# Reading an antibody interface with a DUF7352 protein

The target is an archaeal DUF7352 domain-containing protein: MPQKIWKYPINTQDVNFVLEIPEGAKPLYFEVQRGVPTLWVLVNPKHKFEKRYFRIVGTGDIIEEDNLNYIGTIQLADGDLIFHLFECLRD

The starting antibody Fv, with heavy (H:) and light (L:) chains each numbered sequentially and target residues left unprefixed, is: VH: EVQLLESGGGLVQPGGSLRLSCAASGFDFSLEWMSWVRQAPGKGLEWVSTISSSGSKTYDAESVKGRFTISRDNSKNTLYLQMNSLRAEDTAVYYCAKVIFYFDKDKLVLIFEPWGQGTLVTVSS VL: QSALTQPRSVSGSPGQSVTISCTGTRSDVGRFADVSWYQQHPGKAPKVIIHIDTQRPSGVPDRFSGSKSGNTASLTISGLQAEDEADYYCSAGGRNSQLFGGGTKVTVL

Predicted complex (target, then binder):
């Protein structure tokens, strides 16, 4: 089965969220599309769905977690709002 | 182990209102998108409404837009459907369901799994 | 919105195969987005048996298979058994909406 790219609109006010996506999916890009924060994910649709956990932080926010994997940064409101997206690695 | 239990159905007159509830357990409700899907007696399935995990985004079928409001209370693990200006064609069994979602290009794809047992709403004079 | 078109009913004898079609238009489904199939026994809630056109969730027997060609998705039930007698619905995504087909009753003779 060929891979596909799915997208997910992200609400930056939901600083902890879950996506149920195929196993082994790779977050590719986090950017604003027509005013909407959006995450693009490379998926293999043959794989089973699994839960992947994400964290959004603003510049200057305290990060207490030590299991975060950086994905990307976006700017809203002409740079007045800056949001950093991480995946929370679960073991 | 995942359980969804709808309640609040009943008999209501045209123009009336009704609020449905769906109690969720066995999963972290606050992290999941949820939907209502209905089925008129002897008829097929019809998607009604979907709400994001925080409640910040909703999607409604054109047939109910402006009359029905989906909402959630994550502190109570409960999904709601407020139904106003009810019509005879709203008579149906209403199911709540957990949703896996994604966008493939400009299309919102929803996969409903699992479903609750349903609650019957009858709109009749 | 345009409906997804399914036959009203199909029937087969035990051990045979039946196929249910689900046809949409390009304008309603776009490039005919990923299709899910739901099984519903009388008096019960629906259960997903195929998603992403061809994928079976855990616990669904491998005699259920899905395929898609053009604007038509198909669900095939091979080795038909009495418990497969149920209503079957296809579903596909739209622009900020979700569509269901009208449903197909499978009868096991």
């Amino acid at each position: 089965m060929p891979q596909k790219i799915w997208k997910y609109p992200i609400n930056t006010q939901d600083v902890n969220f879950v996506l149920e996506i195929p196993e082994g999916a790779k977050p590719l890009y986090f950017e604003v599309q027509r005013g909407v924060p959006t995450l693009w994910v490379l998926v293999n649709p043959k794989h089973k769905f699994e839960k992947r956990y994400f964290r959004i932080v603003g510049t200057g926010d305290i990060i207490e977690e030590d299991n975060l994997n950086y994905i990307g940064t976006i700017q809203l409101a002409d740079g007045d709002l800056i949001f950093h997206l991480f995946e929370c690695l679960r073991d | 182990e995942v359980q969804l239990l709808e309640s609040g159905g009943g008999l209501v007159q045209p123009g009336g209102s009704l609020r449905l509830s769906c109690a969720a357990s066995g999963f972290d409700f606050s992290l999941e998108w949820m939907s209502w899907v209905r089925q008129a007696p002897g008829k097929g399935l019809e998607w009604v409404s979907t709400i994001s995990s925080s409640g910040s985004k909703t999607y409604d079928a054109e047939s109910v837009k402006g009359r029905f409001t989906i909402s959630r209370d994550n502190s109570k693990n409960t999904l709601y459907l407020q139904m106003n200006s009810l019509r005879a064609e709203d008579t149906a069994v209403y199911y709540c369901a957990k949703v896996i979602f994604y966008f493939d290009k400009d299309k919102l794809v929803l996969i409903f799994e699992p479903w609750g047992q349903g609650t019957l709403v009858t709109v009749s004079s | 919105q345009s409906a997804l078109t399914q036959p009203r009913s199909v029937s087969g004898s035990p051990g045979q195969s039946v196929t249910i079609s689900c046809t949409g238009t390009r304008s309603d489904v776009g490039r005919f987005a990923d299709v899910s199939w739901y099984q519903q026994h009388p008096g019960k809630a629906p259960k997903v048996i195929i998603h992403i056109d061809t994928q079976r969730p855990s616990g669904v027997p491998d005699r259920f298979s899905g395929s898609k060609s053009g604007n038509t998705a198909s669900l095939t039930i091979s080795g038909l058994q009495a418990e497969d007698e149920a209503d079957y619905y296809c579903s596909a995504g739209g622009r900020n909406s979700q569509l269901f087909g009208g449903g197909t009753k499978v009868t096991v003779l």

Nothing here is measured; every structure and outcome is a computed prediction.

## 1. H:p.Ile100Val + L:p.Ile52Val

Would these mutations strengthen the binder's grip? No, the predicted grip is far weaker. In the parent sequence, H:Ile100 in CDR-H3 rests on target Glu20 and Phe49, while L:Ile52 in CDR-L2 meets Trp6, Pro45 and Phe49. The candidate cannot be placed reliably, perhaps because shortening both side chains loosens the packing around Phe49.

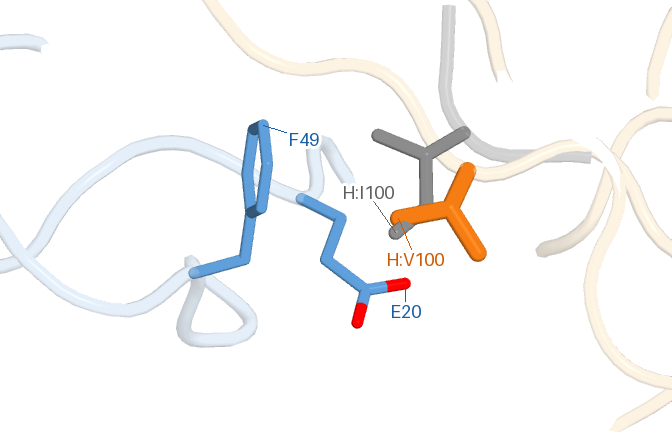
H:p.Ile100Val overlaid on the parent pose near Glu20 and Phe49, with the old side chain gray, the new orange and target residues blue. Only one of the repeated predictions is pictured each time, with dashes for its possible hydrogen bonds; the description keeps to bonds found in a majority of the models.

## 2. H:p.Leu31Tyr + H:p.Phe101Asp

What is the binding outcome of this pair? A predicted reduction. H:Tyr31 in CDR-H1 keeps leucine's contact with Val18, but H:Asp101 in CDR-H3 only grazes Tyr8, where phenylalanine nestles. Replacing an aromatic face with a small charged group is the likelier cost.

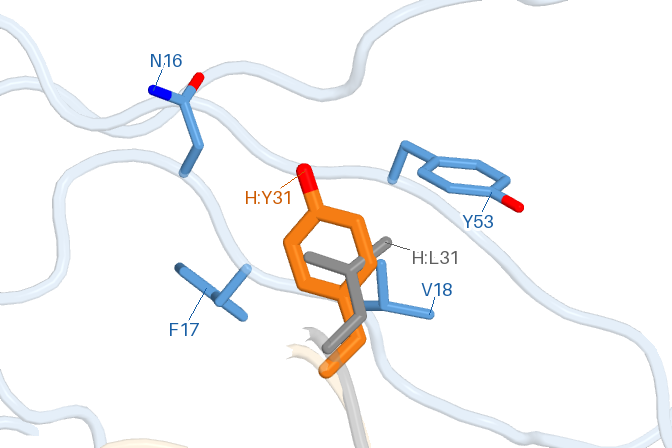
H:p.Leu31Tyr beside Asn16, Phe17, Val18 and Tyr53.

## 3. H:p.Ser54Gly + H:p.Tyr102Asn

Is this candidate likely to gain or lose affinity? It is expected to lose a great deal, and no dependable pose emerges. Glycine removes the CDR-H2 hydroxyl that hydrogen-bonds to Asp14, and asparagine removes the CDR-H3 ring lying against Trp6 and Tyr8. Either loss could matter.

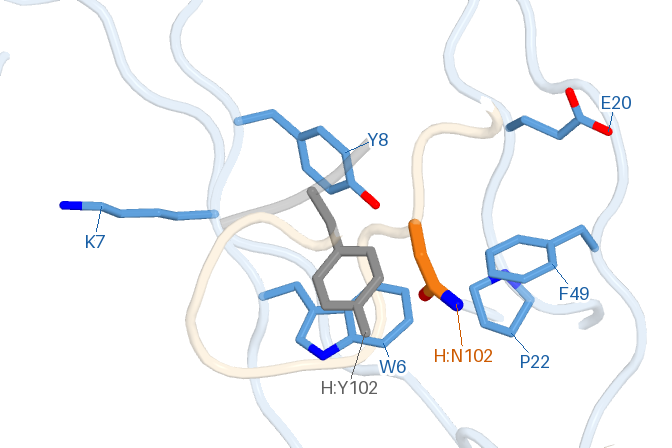
H:p.Tyr102Asn overlaid on the parent pose near Trp6, Lys7 and Tyr8.

## 4. H:p.Ile100Thr + H:p.Phe103Leu

Would these CDR-H3 mutations be worth keeping? No, modelled binding declines sharply. In the parent sequence, H:Phe103 forms a backbone-to-backbone hydrogen bond with Lys7 and leans on Lys7 and Pro9. Leucine removes its ring, while threonine brings a polar group toward Phe49. With the candidate's placement uncertain, neither can be singled out.

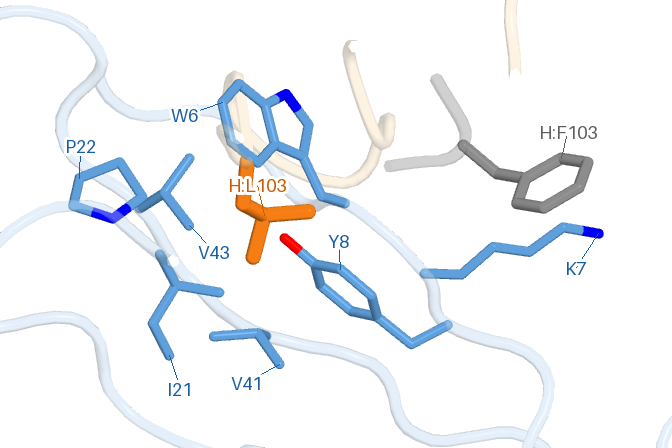
H:p.Phe103Leu overlaid on the parent pose near Trp6, Lys7 and Tyr8.

## 5. H:p.Phe103Leu + L:p.Gln55Lys

Does this pair undermine what the parent sequence does well? Yes, severely in the prediction, which yields no trustworthy pose. L:Gln55 in CDR-L2 lies against Lys46, so a lysine there might be repelled. H:Leu103 is shared with the previous candidate, making it suspect without isolating its effect.

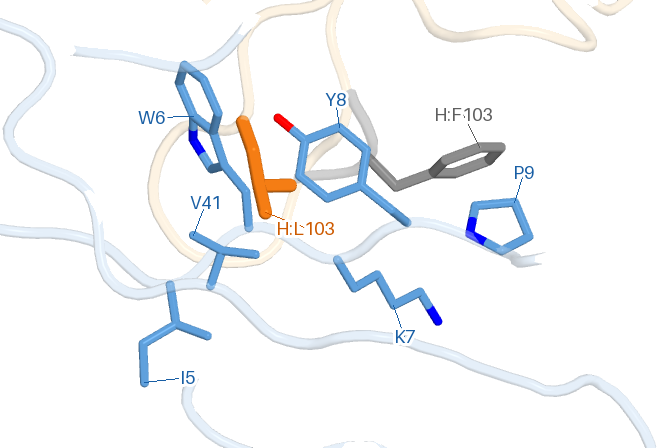
H:p.Phe103Leu overlaid on the parent pose near Lys7, Tyr8 and Pro9.

## 6. H:p.Lys57Phe + H:p.Phe103Thr

Could these mutations weaken the interaction? Unlikely; they are predicted to strengthen it. H:Lys57 in CDR-H2 has no lasting partner, whereas phenylalanine covers Pro9, Ile10 and Asn11, and neighbouring H:Ser56 settles against Asn11. H:Thr103 gives up Pro9 but keeps its packing and backbone bond with Lys7. The new ring plausibly more than repays that loss. This candidate becomes the parent sequence.

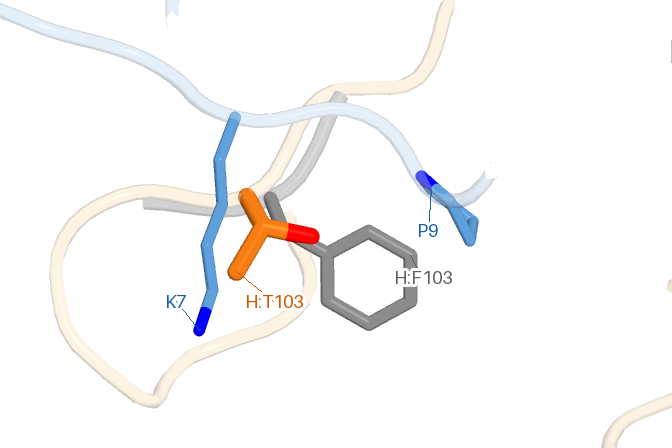
H:p.Phe103Thr beside Lys7 and Pro9.

## 7. H:p.Tyr59His + H:p.Tyr102Gln

Would replacing these tyrosines tighten the grip? No, the computed grip is much weaker, with no reliable pose. H:Tyr59 in CDR-H2 only brushes Pro9, whereas H:Tyr102 lies against Trp6 and Tyr8. Losing the latter ring to a flexible amide seems the likelier cause.

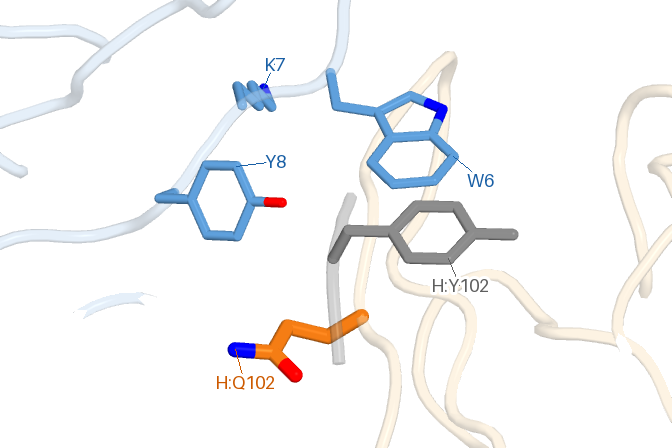
H:p.Tyr102Gln overlaid on the parent pose near Trp6, Lys7 and Tyr8.

## 8. H:p.Thr58Ile + H:p.Thr103Val

What does this pair do to binding? It brings a predicted improvement, which the contacts do not explain. Neither residue at H:58 in CDR-H2 steadily touches the target, and H:Val103 holds Lys7 just as threonine does. Valine's preference for an extended backbone might help it pair with the target strand. Both mutations join the parent sequence.

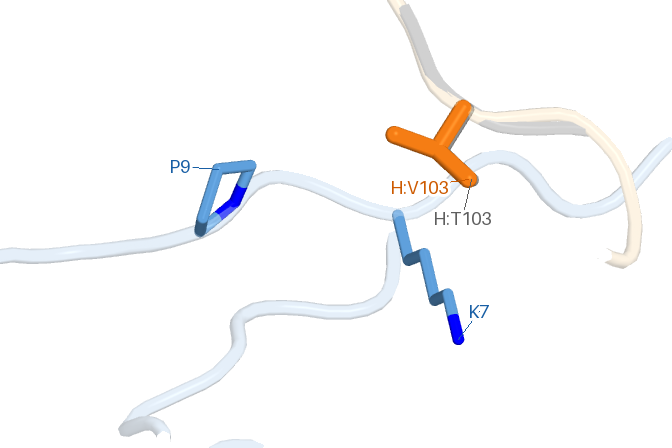
H:p.Thr103Val beside Lys7 and Pro9.

## 9. H:p.Phe57Val + L:p.Thr54Phe

Should this candidate gain or lose affinity? It is expected to lose. H:Val57 falls short of Pro9, Ile10 and Asn11. In CDR-L2, L:Phe54 trades threonine's faint touch on Met1 for packing against Lys46, and L:Gln55 reaches Lys48. These additions apparently cannot replace the heavy-chain ring.

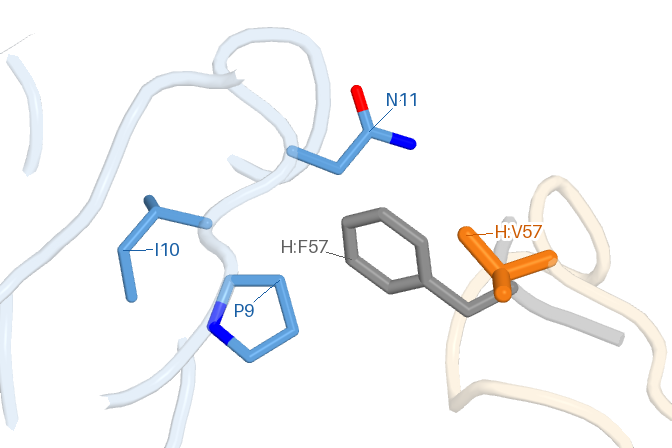
H:p.Phe57Val with Pro9, Ile10 and Asn11.

## 10. H:p.Ser54Lys + H:p.Asp104Trp

If adopted, would these mutations earn their place? No, predicted binding falls steeply. H:Lys54 touches Asp14 without serine's hydrogen bond. H:Trp104 in CDR-H3 spreads over Lys4, Ile5 and Trp6 but forfeits aspartate's salt bridge to Lys4. Although H:Asp106 gains bridges to Lys7 and Arg34, the original polar pairings seem to matter more.

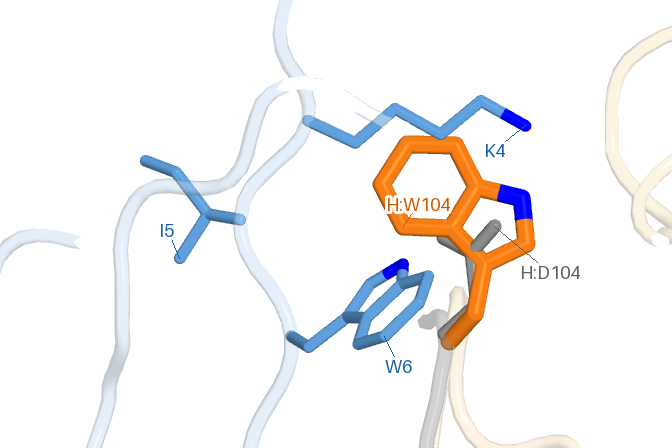
H:p.Asp104Trp beside Lys4, Ile5 and Trp6.

## 11. H:p.Leu31Phe + H:p.Ile111Val

Does this pair erode the parent sequence's hold? Yes, the model predicts a large loss. H:Phe31 keeps Val18 and exchanges Lys51 for Tyr53, while shortening H:Ile111 in CDR-H3 ends its contact with Phe49. As in candidate 1, thinner packing around Phe49 may be responsible, though the CDR-H1 change could contribute.

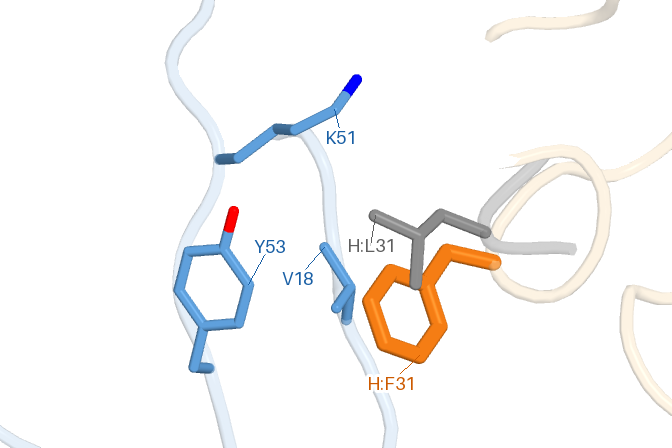
H:p.Leu31Phe with Val18, Lys51 and Tyr53.

## 12. H:p.Ile100His + L:p.His51Trp

Could these mutations loosen the interaction? Yes, it is predicted to weaken. H:His100 keeps isoleucine's partners and adds a hydrogen bond to Glu20, and framework residue L:Trp51 still meets Phe49. However, H:Lys98 loses its salt bridge to Glu20 and H:Ile111 leaves Phe49. The larger rings may displace useful neighbours, outweighing a new bridge from H:Asp106 to Lys7.

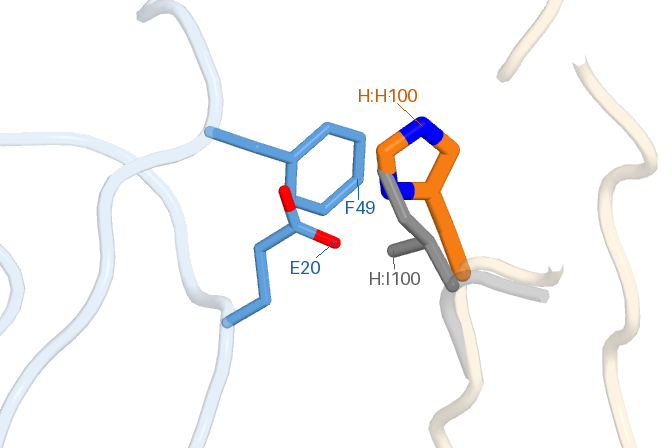
H:p.Ile100His beside Glu20 and Phe49.

## 13. H:p.Ser56Lys + H:p.Phe101Met

Would this pair strengthen the grip? No, modelled binding stays roughly where it is. H:Lys56 keeps Asn11 but drops serine's hydrogen bond to Asp14, and H:Met101 shifts from Tyr8 to Pro9. L:Ile52 leaves Pro45, while H:Trp33 gains Pro9, H:Ser54 bonds to Asn11 and H:Phe57 reaches Val36. Gains and losses appear to cancel, and the parent sequence stays.

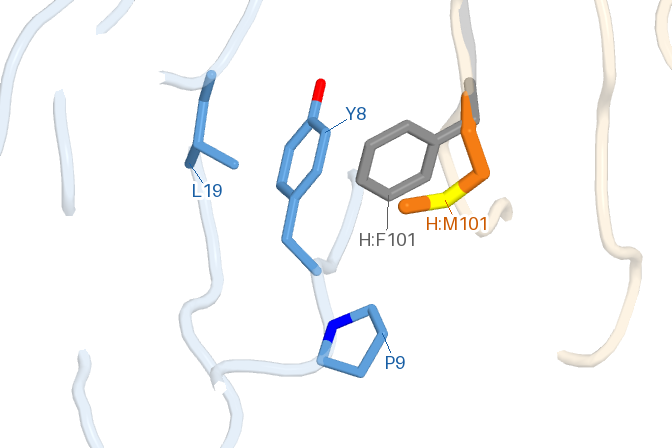
H:p.Phe101Met with Tyr8, Pro9 and Leu19.

## 14. H:p.Phe57Ser + H:p.Val103Phe

How does binding respond to these mutations? With a predicted reduction. H:Ser57 abandons Pro9, Ile10 and Asn11, and H:Ser56 loses Asn11 and Asp14. H:Phe103 retains Lys7 and regains Pro9, and H:Ser54 and L:Gln55 pick up contacts. The result suggests that a ring is more useful at H:57 than at H:103.

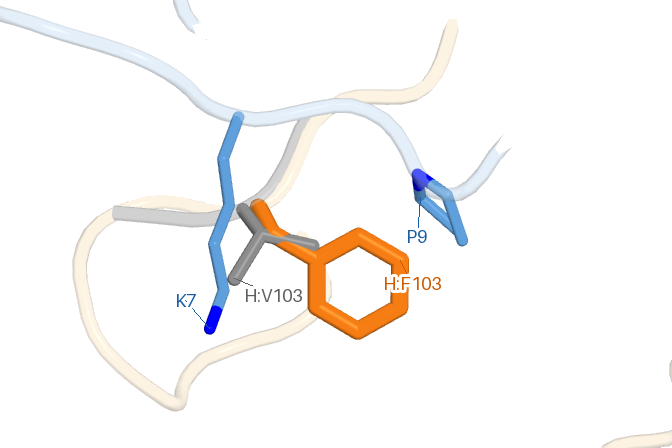
H:p.Val103Phe beside Lys7 and Pro9.

## 15. H:p.Asp104Glu + L:p.Ile52Phe

Is affinity likely to rise or fall with this pair? It is expected to fall. H:Glu104 preserves the Lys4 salt bridge and adds a hydrogen bond to Trp6, while L:Phe52 retains Trp6, Pro45 and Phe49. The contacts offer no explanation, though larger side chains might strain the fit.

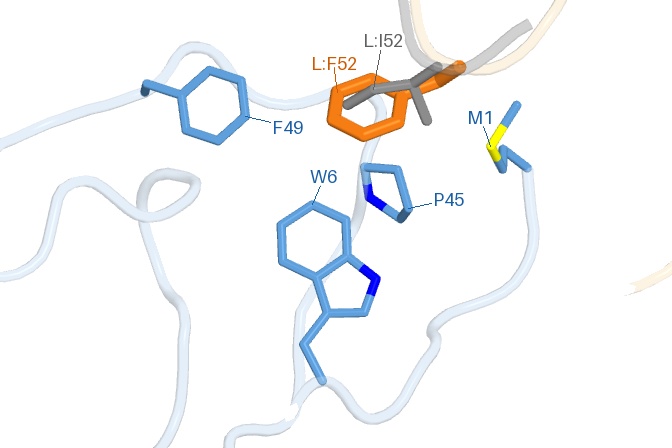
L:p.Ile52Phe with Met1, Trp6, Pro45 and Phe49.

## 16. H:p.Tyr102Leu + H:p.Asp104Ile

Would this pair be worth adopting? No, computed binding declines greatly. H:Leu102 still touches Trp6 and Tyr8, but without an aromatic face. H:Ile104 keeps Trp6 and loses the Lys4 salt bridge, and L:Ile52 slips off Pro45. Lys4 now pairs with L:Asp53 close to the like-charged L:Lys68, probably a poor substitute.

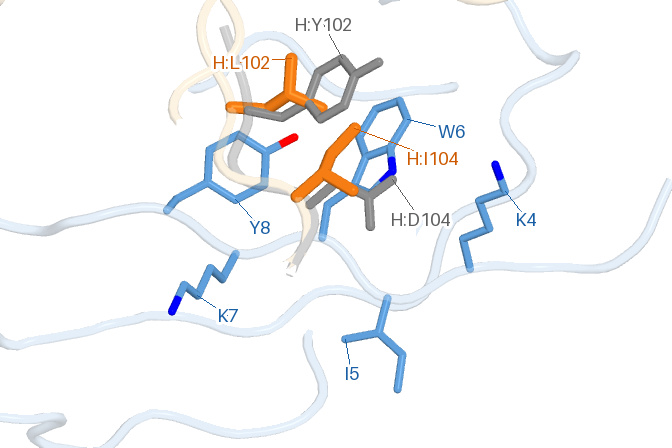
H:p.Tyr102Leu + H:p.Asp104Ile along the target from Lys4 to Tyr8.

## 17. H:p.Ile100Leu + H:p.Tyr102Glu

Do these mutations undercut the parent sequence? Yes, predicted binding is far poorer, and no convincing pose forms. Glutamate puts a charge where tyrosine meets Trp6 and Tyr8, and leucine alters the branching beside Glu20 and Phe49. Both could spoil close packing.

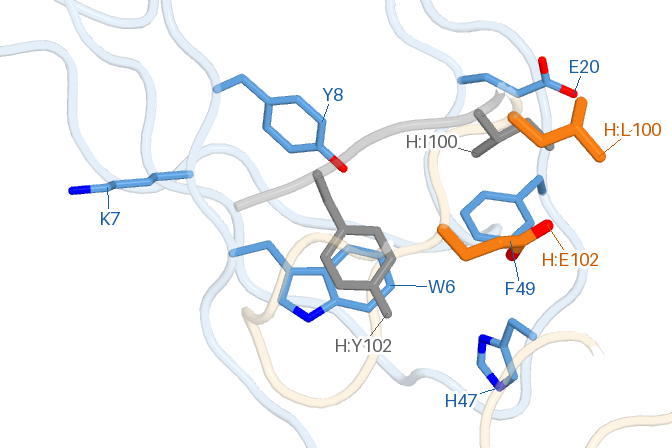
H:p.Ile100Leu + H:p.Tyr102Glu overlaid on the parent pose near Trp6, Tyr8, Glu20 and Phe49.

## What the target wants

Candidate 8 is the best overall and is predicted to bind far better than the start. It carries H:p.Lys57Phe + H:p.Thr58Ile + H:p.Phe103Val: VH: EVQLLESGGGLVQPGGSLRLSCAASGFDFSLEWMSWVRQAPGKGLEWVSTISSSGSFIYDAESVKGRFTISRDNSKNTLYLQMNSLRAEDTAVYYCAKVIFYVDKDKLVLIFEPWGQGTLVTVSS VL: QSALTQPRSVSGSPGQSVTISCTGTRSDVGRFADVSWYQQHPGKAPKVIIHIDTQRPSGVPDRFSGSKSGNTASLTISGLQAEDEADYYCSAGGRNSQLFGGGTKVTVL

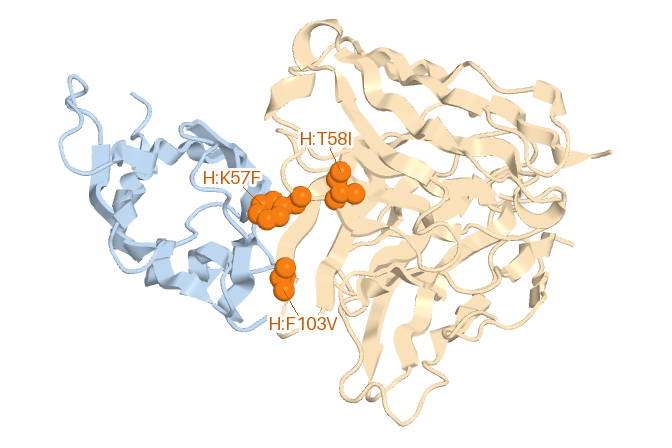
The final complex, with the target pale blue, the binder pale orange and side chains that differ from the start as orange spheres.

Because the mutations come in pairs, preferences at single positions are inferences. Along the target strand from Lys4 to Pro9, the predictions favor aspartate at H:104 for Lys4, tyrosine at H:102 against Trp6 and Tyr8, and a nonpolar side chain, phenylalanine or perhaps methionine, at H:101. They also favor a compact, beta-branched residue at H:103, bonded through its backbone to Lys7, together with phenylalanine at H:57 over Pro9, Ile10 and Asn11. H:Ile58 accompanies a gain without a clear role.

Around Phe49, the predictions favor isoleucines at H:100, H:111 and L:52, with the nearby salt bridge from H:Lys98 to Glu20 intact. They argue against trimming or enlarging that cluster, removing the rings at H:57 or H:102, neutralizing H:104, or placing leucine at H:103 or aspartate at H:101.